# Fitting a nanobody to a TlpA family disulfide reductase

The target is a TlpA family protein disulfide reductase from Sphingobacteriaceae: MKKYLLIVALAISSLVATAQTEPRASTLTKIGDSAPDFTFNIDKDKTASLKDYRSKIVLLNFWATWCPPCREEFPHVQKQIWEKFKNNPKFALFAFAREEGWDKVLPFKESNKYTFAMLPDEGRKIFKLFATQDIPRNIVLDENGKILYQSVGYSDKEFAELVTLLESKLSAK

The starting binder is a 115-residue nanobody: QVQLVESGGALVQPGGSLRLSCAASGFIENVILVRWYRQAPGKEREWVAGMVVEVKKSSYEDSVKGRFTISRDDARNTVYLQMNSLKPEDTAVYYCNVIAGRQYWGQGTQVTVSS

The predicted pose of the binder on its target:
Amino acid sequence: MKKYLLIVALAISSLVATAQTEPRASTLTKIGDSAPDFTFNIDKDKTASLKDYRSKIVLLNFWATWCPPCREEFPHVQKQIWEKFKNNPKFALFAFAREEGWDKVLPFKESNKYTFAMLPDEGRKIFKLFATQDIPRNIVLDENGKILYQSVGYSDKEFAELVTLLESKLSAK
Amino acid sequence: QVQLVESGGALVQPGGSLRLSCAASGFIENVILVRWYRQAPGKEREWVAGMVVEVKKSSYEDSVKGRFTISRDDARNTVYLQMNSLKPEDTAVYYCNVIAGRQYWGQGTQVTVSS
């Protein structure tokens, strides 16, 4: 006749994993993280480093010449983003063609008369830092190189959200 | 850890109305974007509505424009979706999404539109 009175009132805080990851498994980066650094060819004979664009809002775009939703997006990128902000010293735009070189990128750019930086990403050297598949992608970096926004695919109304966000960050401050 | 909690999902008849709410379990500072997504059975999660908070500018997916309204109560830090003229096609789990230096998702609330 002896009761074991071991009532340990453990308020075990359940470690419910409430940290939100990107809902798409193909996305390797998270909003709030520092973007992976990389070098790239800004021209055939000239390299640049992403880290040199700190102090700017940077739009990274990933595409390919054969991608129908990318093709649908680009007239809007040209008119609603590039034409609006190309002379703003706090803005940079780099559109990387996944798995394509200058031989595909330049004819596409020239025939469509796009004037923003459309650049190669042969071998997925850059794309693989951000994602495993699926294009188009838009990633906005803040002035400290942190990921402020990222998206997969193209929708007219979701694209308008991206434009409005860029306007809010690039208006006279 | 801060969590988003959606509420207000229900079964309603076609033509009915619902108001969804999204509340944070704690303080979230510097909110940039607030959004609603939905996911119907067997489909991918789709963007429904969004608002850029600093300028209070809203946008809507075409199928809901004129019927749904996203809003935010700044004092309560609560996001709403007013859903009018509901159709069977609106049947889905609705998710709140907030961007504020990081991304937050709620667990969803079920909306069912059926006669």

Numbering runs sequentially along each chain, with no antibody scheme. Every structure and outcome here is computed, and none comes from a binding measurement.

The site combines a helical face of the target, from K157 to K169, with the strand residues L148 and Y149 and a loop around I31. In the starting model, the binder's CDR1 lays I32 against the target's L148 and L33 against Y149 and E161, while its R35 forms a salt bridge with E161. From CDR2, V52 and K57 rest on the target's T164, and from CDR3, I99 and Q103 meet the target's I31. The framework's W47 and D62 engage the target's K157.

## Trial 1: S to G at position 59

With this CDR2 swap, the predicted grip on the target tightens. The binder's S59 only grazes the target's K157 and E161, and glycine makes no lasting contact at all. Removing the side chain may spare a poorly paired hydroxyl or let the backbone settle, though the contacts don't show why it helps. This variant becomes the current lead.

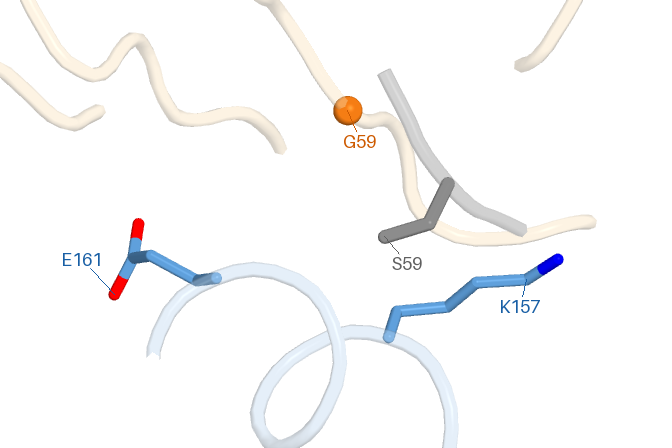
S to G at binder position 59 near the target's K157 and E161, with the old side chain gray, the new one orange and target residues blue. The close-ups each come from a single predicted structure, whose polar contacts are dashed; only those that persist from model to model count as bonds in the text.

## Trial 2: I to G at position 32, L to F at position 33

For predicted binding, this CDR1 pair is highly detrimental. In the current lead, I32 covers the target's L148, and L33 fits against Y149 and E161. The variant has no reliable placement on the target. Glycine gives up a hydrophobic side chain and phenylalanine needs more room, so either could be responsible. Neither is kept.

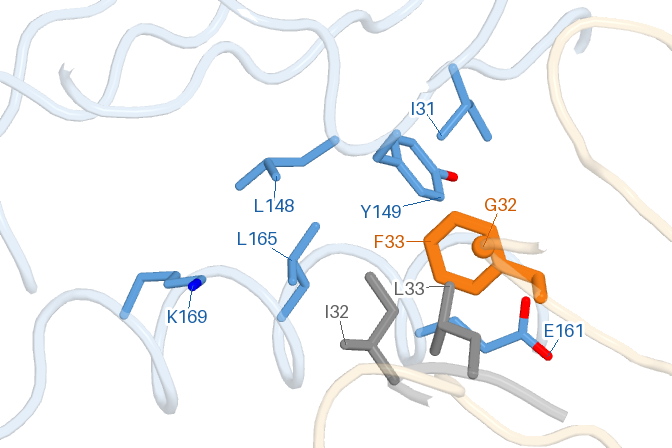
I to G at position 32 and L to F at position 33, with target residues including L148, Y149 and E161.

## Trial 3: I to Y at position 99, G to A at position 101, R to D at position 102

If the binder takes these CDR3 swaps, the complex is expected to be far less stable. Beforehand, I99 sits against the target's I31, while G101 and R102 skim its I31 and G32. Afterwards, the model cannot dock the binder with confidence. Added bulk, a stiffer backbone and a reversed charge arrive together, so the cause stays open, and all are dropped.

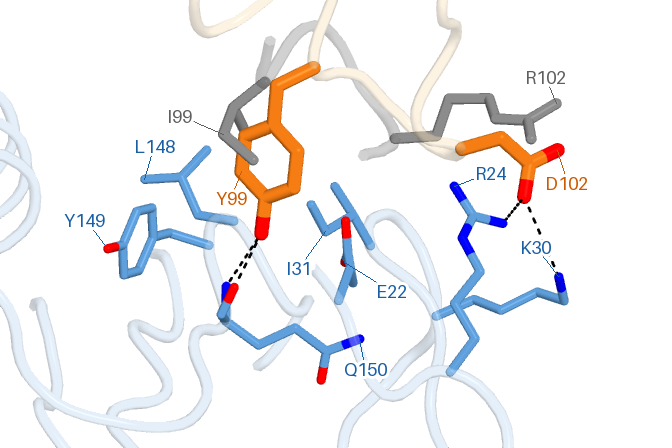
I to Y at position 99 and R to D at position 102, with target residues including K30, I31 and L148.

## Trial 4: I to L at position 32, Q to E at position 103

After these swaps, the complex is predicted to form more readily. The binder's L32 lies against the target's L148 as isoleucine did, with its branch one carbon farther out. In CDR3, E103 keeps glutamine's contact with the target's I31 but loses a hydrogen bond to E22. Leucine may fit the hydrophobic surface better, but neither swap is tested alone. Both enter the current lead.

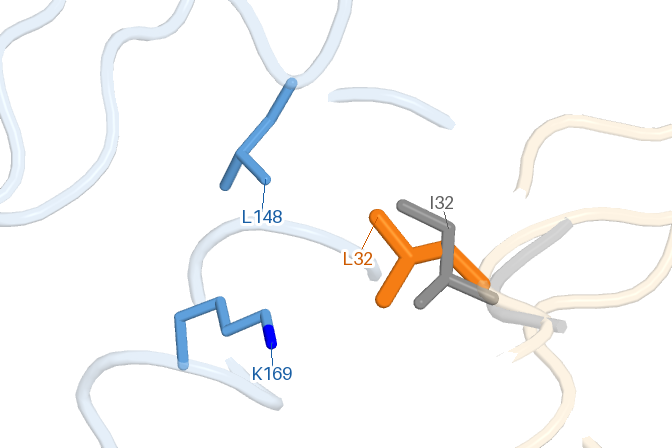
I to L at position 32 beside the target's L148 and K169, with the old binder laid onto the new pose.

## Trial 5: I to H at position 99

The computed change in binding is a large decrease. Histidine still reaches the target's I31, but the binder shifts, and its framework W105 loses contact with the target's Q20. A flat, polar ring is probably a poor substitute for isoleucine against an aliphatic partner. The current lead keeps I99.

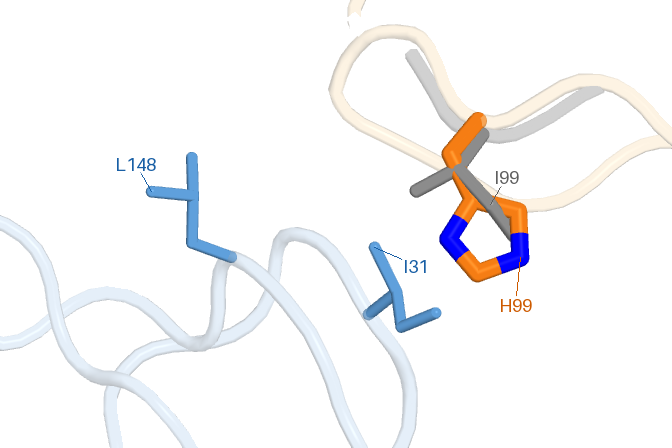
I to H at position 99 with the target's I31 and L148, the old binder overlaid on the new pose.

## Trial 6: R to S at position 102

The modelled grip neither tightens nor loosens appreciably. Both arginine and serine just brush the target's I31, which suggests that the long, charged side chain adds little in this design. The pose moves and the binder's W105 leaves the target's Q20 again, so those changes need not be costly in themselves. R102 stays.

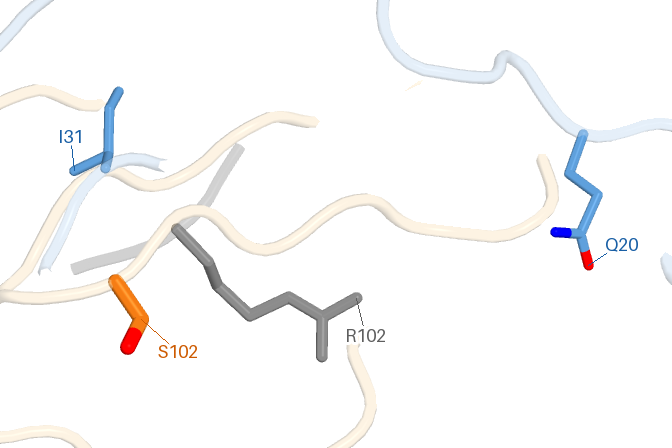
R to S at position 102, shown with the target's Q20 and I31.

## Trial 7: L to S at position 32, G to R at position 50, G to Y at position 101

As far as predicted binding goes, this set is very damaging, and no trustworthy pose emerges. Serine removes the hydrophobic group that met the target's L148. Large side chains also replace the binder's G50, in CDR2 near the target's E161, and G101, near its I31 and G32. Lost packing and crowding are both plausible explanations. The current lead is unchanged.

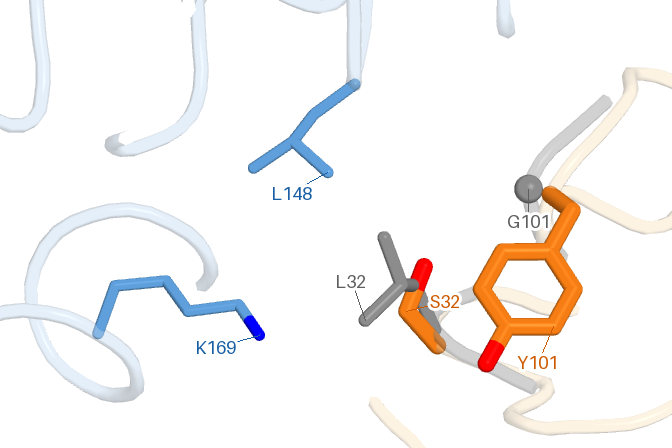
L to S at position 32 and G to Y at position 101, with the target's L148 and K169 and the variant laid onto the earlier pose.

## Trial 8: E to L at position 54, G to M at position 101, R to L at position 102

With these swaps in place, the complex is expected to be less stable. Like the residues they replace, L54 in CDR2 only grazes the target's S168, and M101 and L102 only graze the loop around its I31. The W105 contact with the target's Q20 also goes. The new hydrophobic surface seems to find little to bury itself against, and the set is discarded.

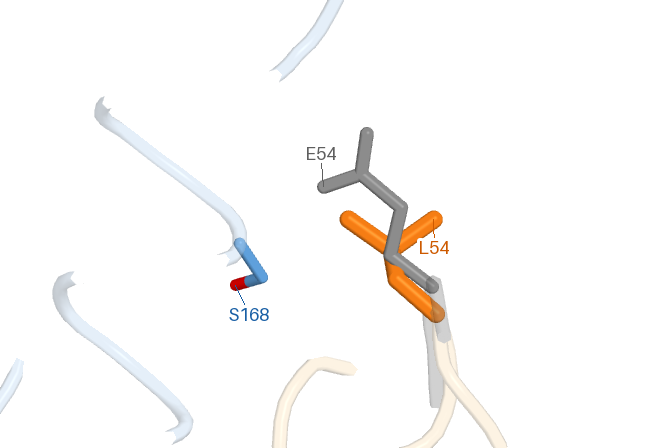
E to L at position 54, next to the target's S168.

## Trial 9: L to T at position 32, L to T at position 33, E to Q at position 103

This complex is predicted to form much less readily, with no convincing docked arrangement. The binder's leucines had covered the target's L148, Y149 and E161, and E103 had met its I31. Glutamine already served at 103 in earlier designs, so suspicion falls mainly on the shorter, more polar threonines. None of the swaps goes forward.

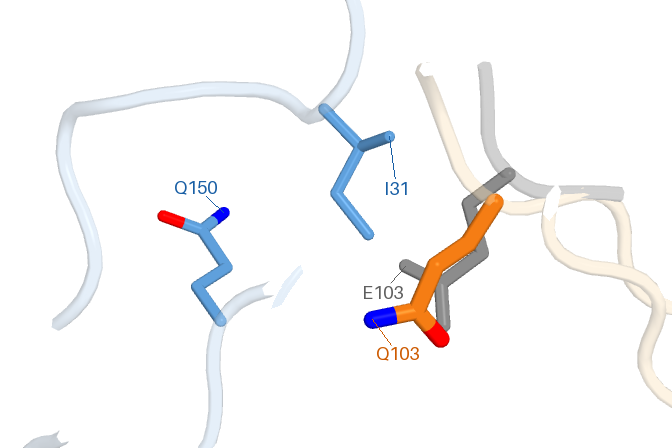
E to Q at position 103 near the target's I31 and Q150, with the variant overlaid on the earlier pose.

## Trial 10: L to I at position 32, L to F at position 33, G to R at position 101

Computed binding falls sharply. The binder shifts, and its I32 meets the target's I31 instead of L148. F33 retains Y149 and E161, R101 gains a salt bridge to the target's D33, and V52 picks up E161, while W105 loses Q20. The new contacts evidently fail to compensate. F33 has now appeared in two large losses, though never alone. The current lead stands.

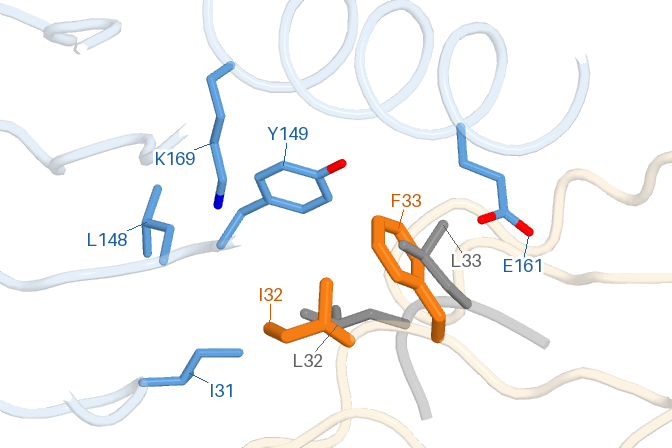
L to I at position 32 and L to F at position 33, with target residues including I31, L148, Y149 and E161.

## Trial 11: R to G at position 102, E to R at position 103

The predicted grip loosens greatly. Position 102 stays marginal, but R103 only skims the target's I31 and Q150, where glutamate sat firmly against I31. As the pose shifts, the target's E161 trades the binder's L33 for W47, and W105 leaves Q20. Since serine was tolerated at 102, the charge reversal at 103 is the likelier cause, although glycine could also loosen the loop. Both swaps are dropped.

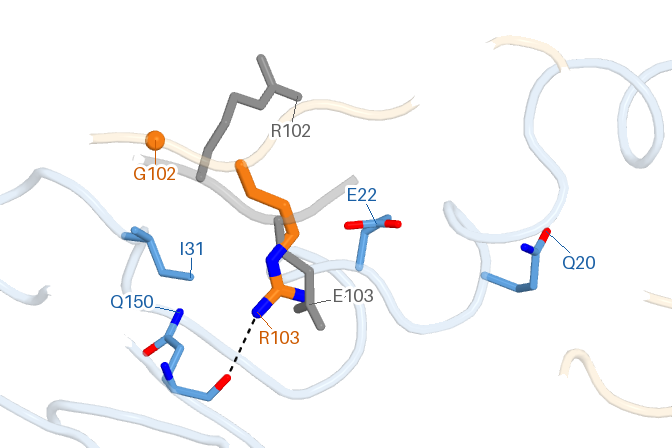
R to G at position 102 and E to R at position 103, with the target's Q20, E22, I31 and Q150.

## Trial 12: R to L at position 35, E to I at position 54

In terms of modelled binding, this pair is strongly detrimental, leaving the binder's placement uncertain. Leucine cannot reproduce the salt bridge from R35 to the target's E161, whereas E54 had only a glancing contact with S168. Leaving E161 without its charged partner is the more obvious explanation, but the swaps are not separated. Neither is retained.

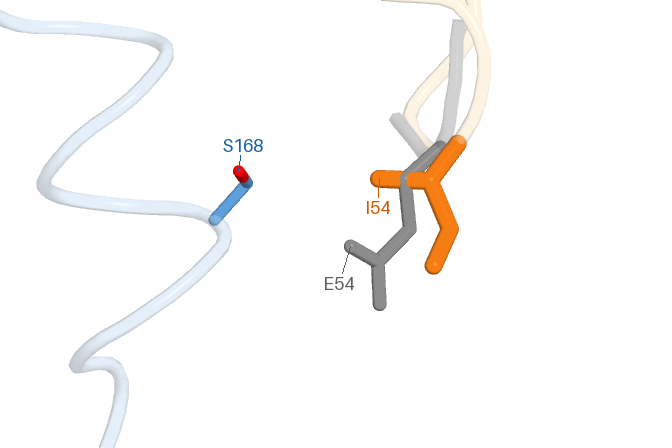
E to I at position 54 beside the target's S168, with the variant placed on the earlier pose.

## Trial 13: V to I at position 52

Should the binder acquire this swap, the complex is expected to be less stable. Valine rests on the target's T164, and isoleucine reaches both T164 and L165. Touching more of the target is not enough here, perhaps because the extra carbon crowds the helix. V52 stays.

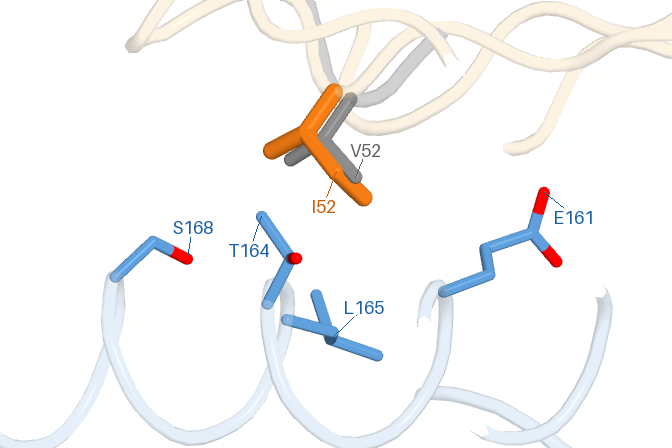
V to I at position 52, facing the target's E161, T164, L165 and S168.

## Trial 14: V to T at position 31, G to A at position 50, G to N at position 101

Upon these swaps, the complex is predicted to form more readily. The binder's position 31, in CDR1, has no persistent target contact before or after. A50 brushes the target's E161 and N101 its I31 and G32, just as the glycines did, while W105 loses Q20. These contacts don't explain the gain, though replacing glycines may steady the loops. All three swaps join the current lead.

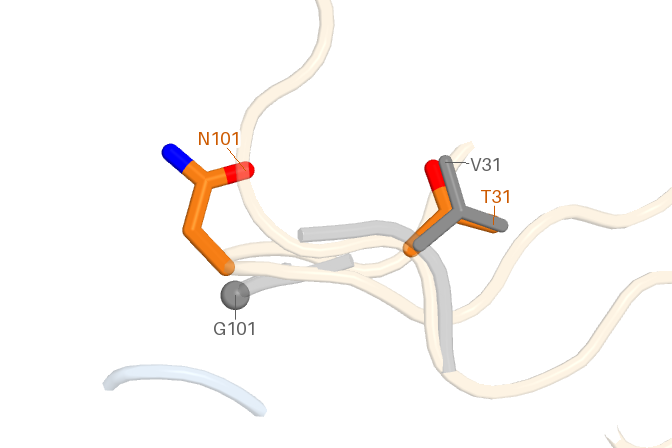
V to T at position 31 and G to N at position 101, with no target residue close enough to draw.

## Trial 15: E to D at position 54, V to K at position 55, K to E at position 57

The computed result for these CDR2 swaps is a decrease in binding. D54 turns a light touch on the target's S168 into a hydrogen bond, and K55 lies along T164, E167 and S168, where valine made little contact. E57 keeps lysine's contact with T164 but brings a negative charge close to the target's E167. That repulsion may outweigh the additions, and the set is not kept.

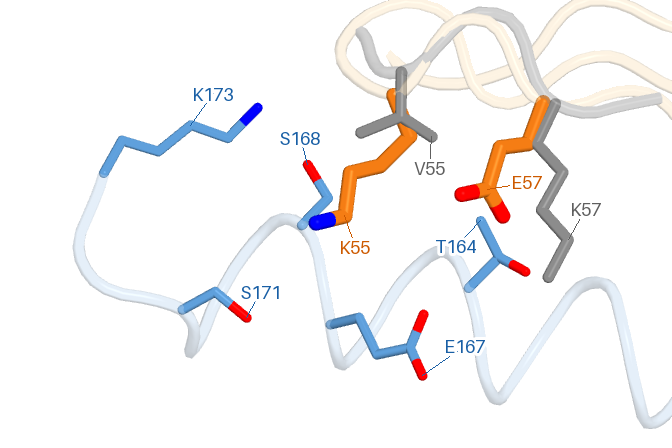
V to K at position 55 and K to E at position 57, with target residues including T164, E167 and S168.

## The final design

The best design overall comes from trial 14, and its sequence is: QVQLVESGGALVQPGGSLRLSCAASGFIENTLLVRWYRQAPGKEREWVAAMVVEVKKSGYEDSVKGRFTISRDDARNTVYLQMNSLKPEDTAVYYCNVIANREYWGQGTQVTVSS

It carries V to T at position 31, I to L at 32, G to A at 50, S to G at 59, G to N at 101 and Q to E at 103. It is predicted to bind far better than the start, with a confidently modelled interface. In that model, the binder's R102 forms a salt bridge with the target's D33, its W47 hydrogen-bonds to E161, and its R45 and W105 lie against T21.

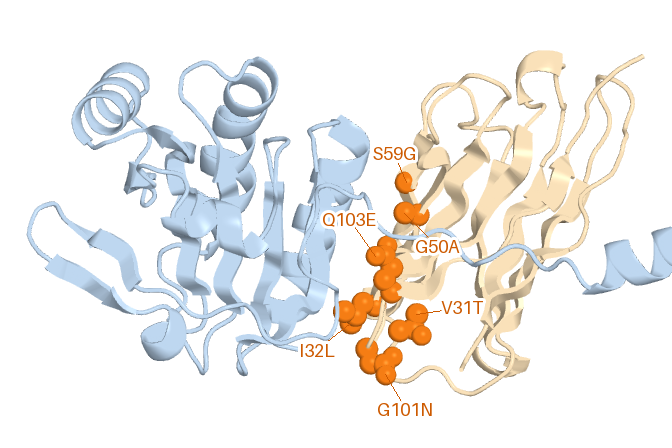
The whole final complex, with the target pale blue, the binder pale orange and side chains that differ from the start as orange spheres.

## What this target wants

The predictions favor aliphatic side chains at the binder's main packing positions: L32 against the target's L148, L33 against Y149 and E161, I99 against I31, and the compact V52 against T164. Single swaps give the clearest evidence, preferring isoleucine to histidine at 99, valine to isoleucine at 52 and glycine to serine at 59.

Around that core, the favored design pairs the binder's R35 with the target's E161 and its D62 with K157, beside W47. It keeps K57 against T164 and E103 against the target's I31. Position 102 tolerates serine as well as arginine.

The cautions from combined swaps are less certain. They point away from small or polar residues at binder positions 32 and 33, phenylalanine at 33, bulky residues at 50 and 101, hydrophobic ones at 54, losing the positive charge at 35 or 57, and arginine at 103. In these models, a new salt bridge or hydrogen bond at the rim does not guarantee tighter binding.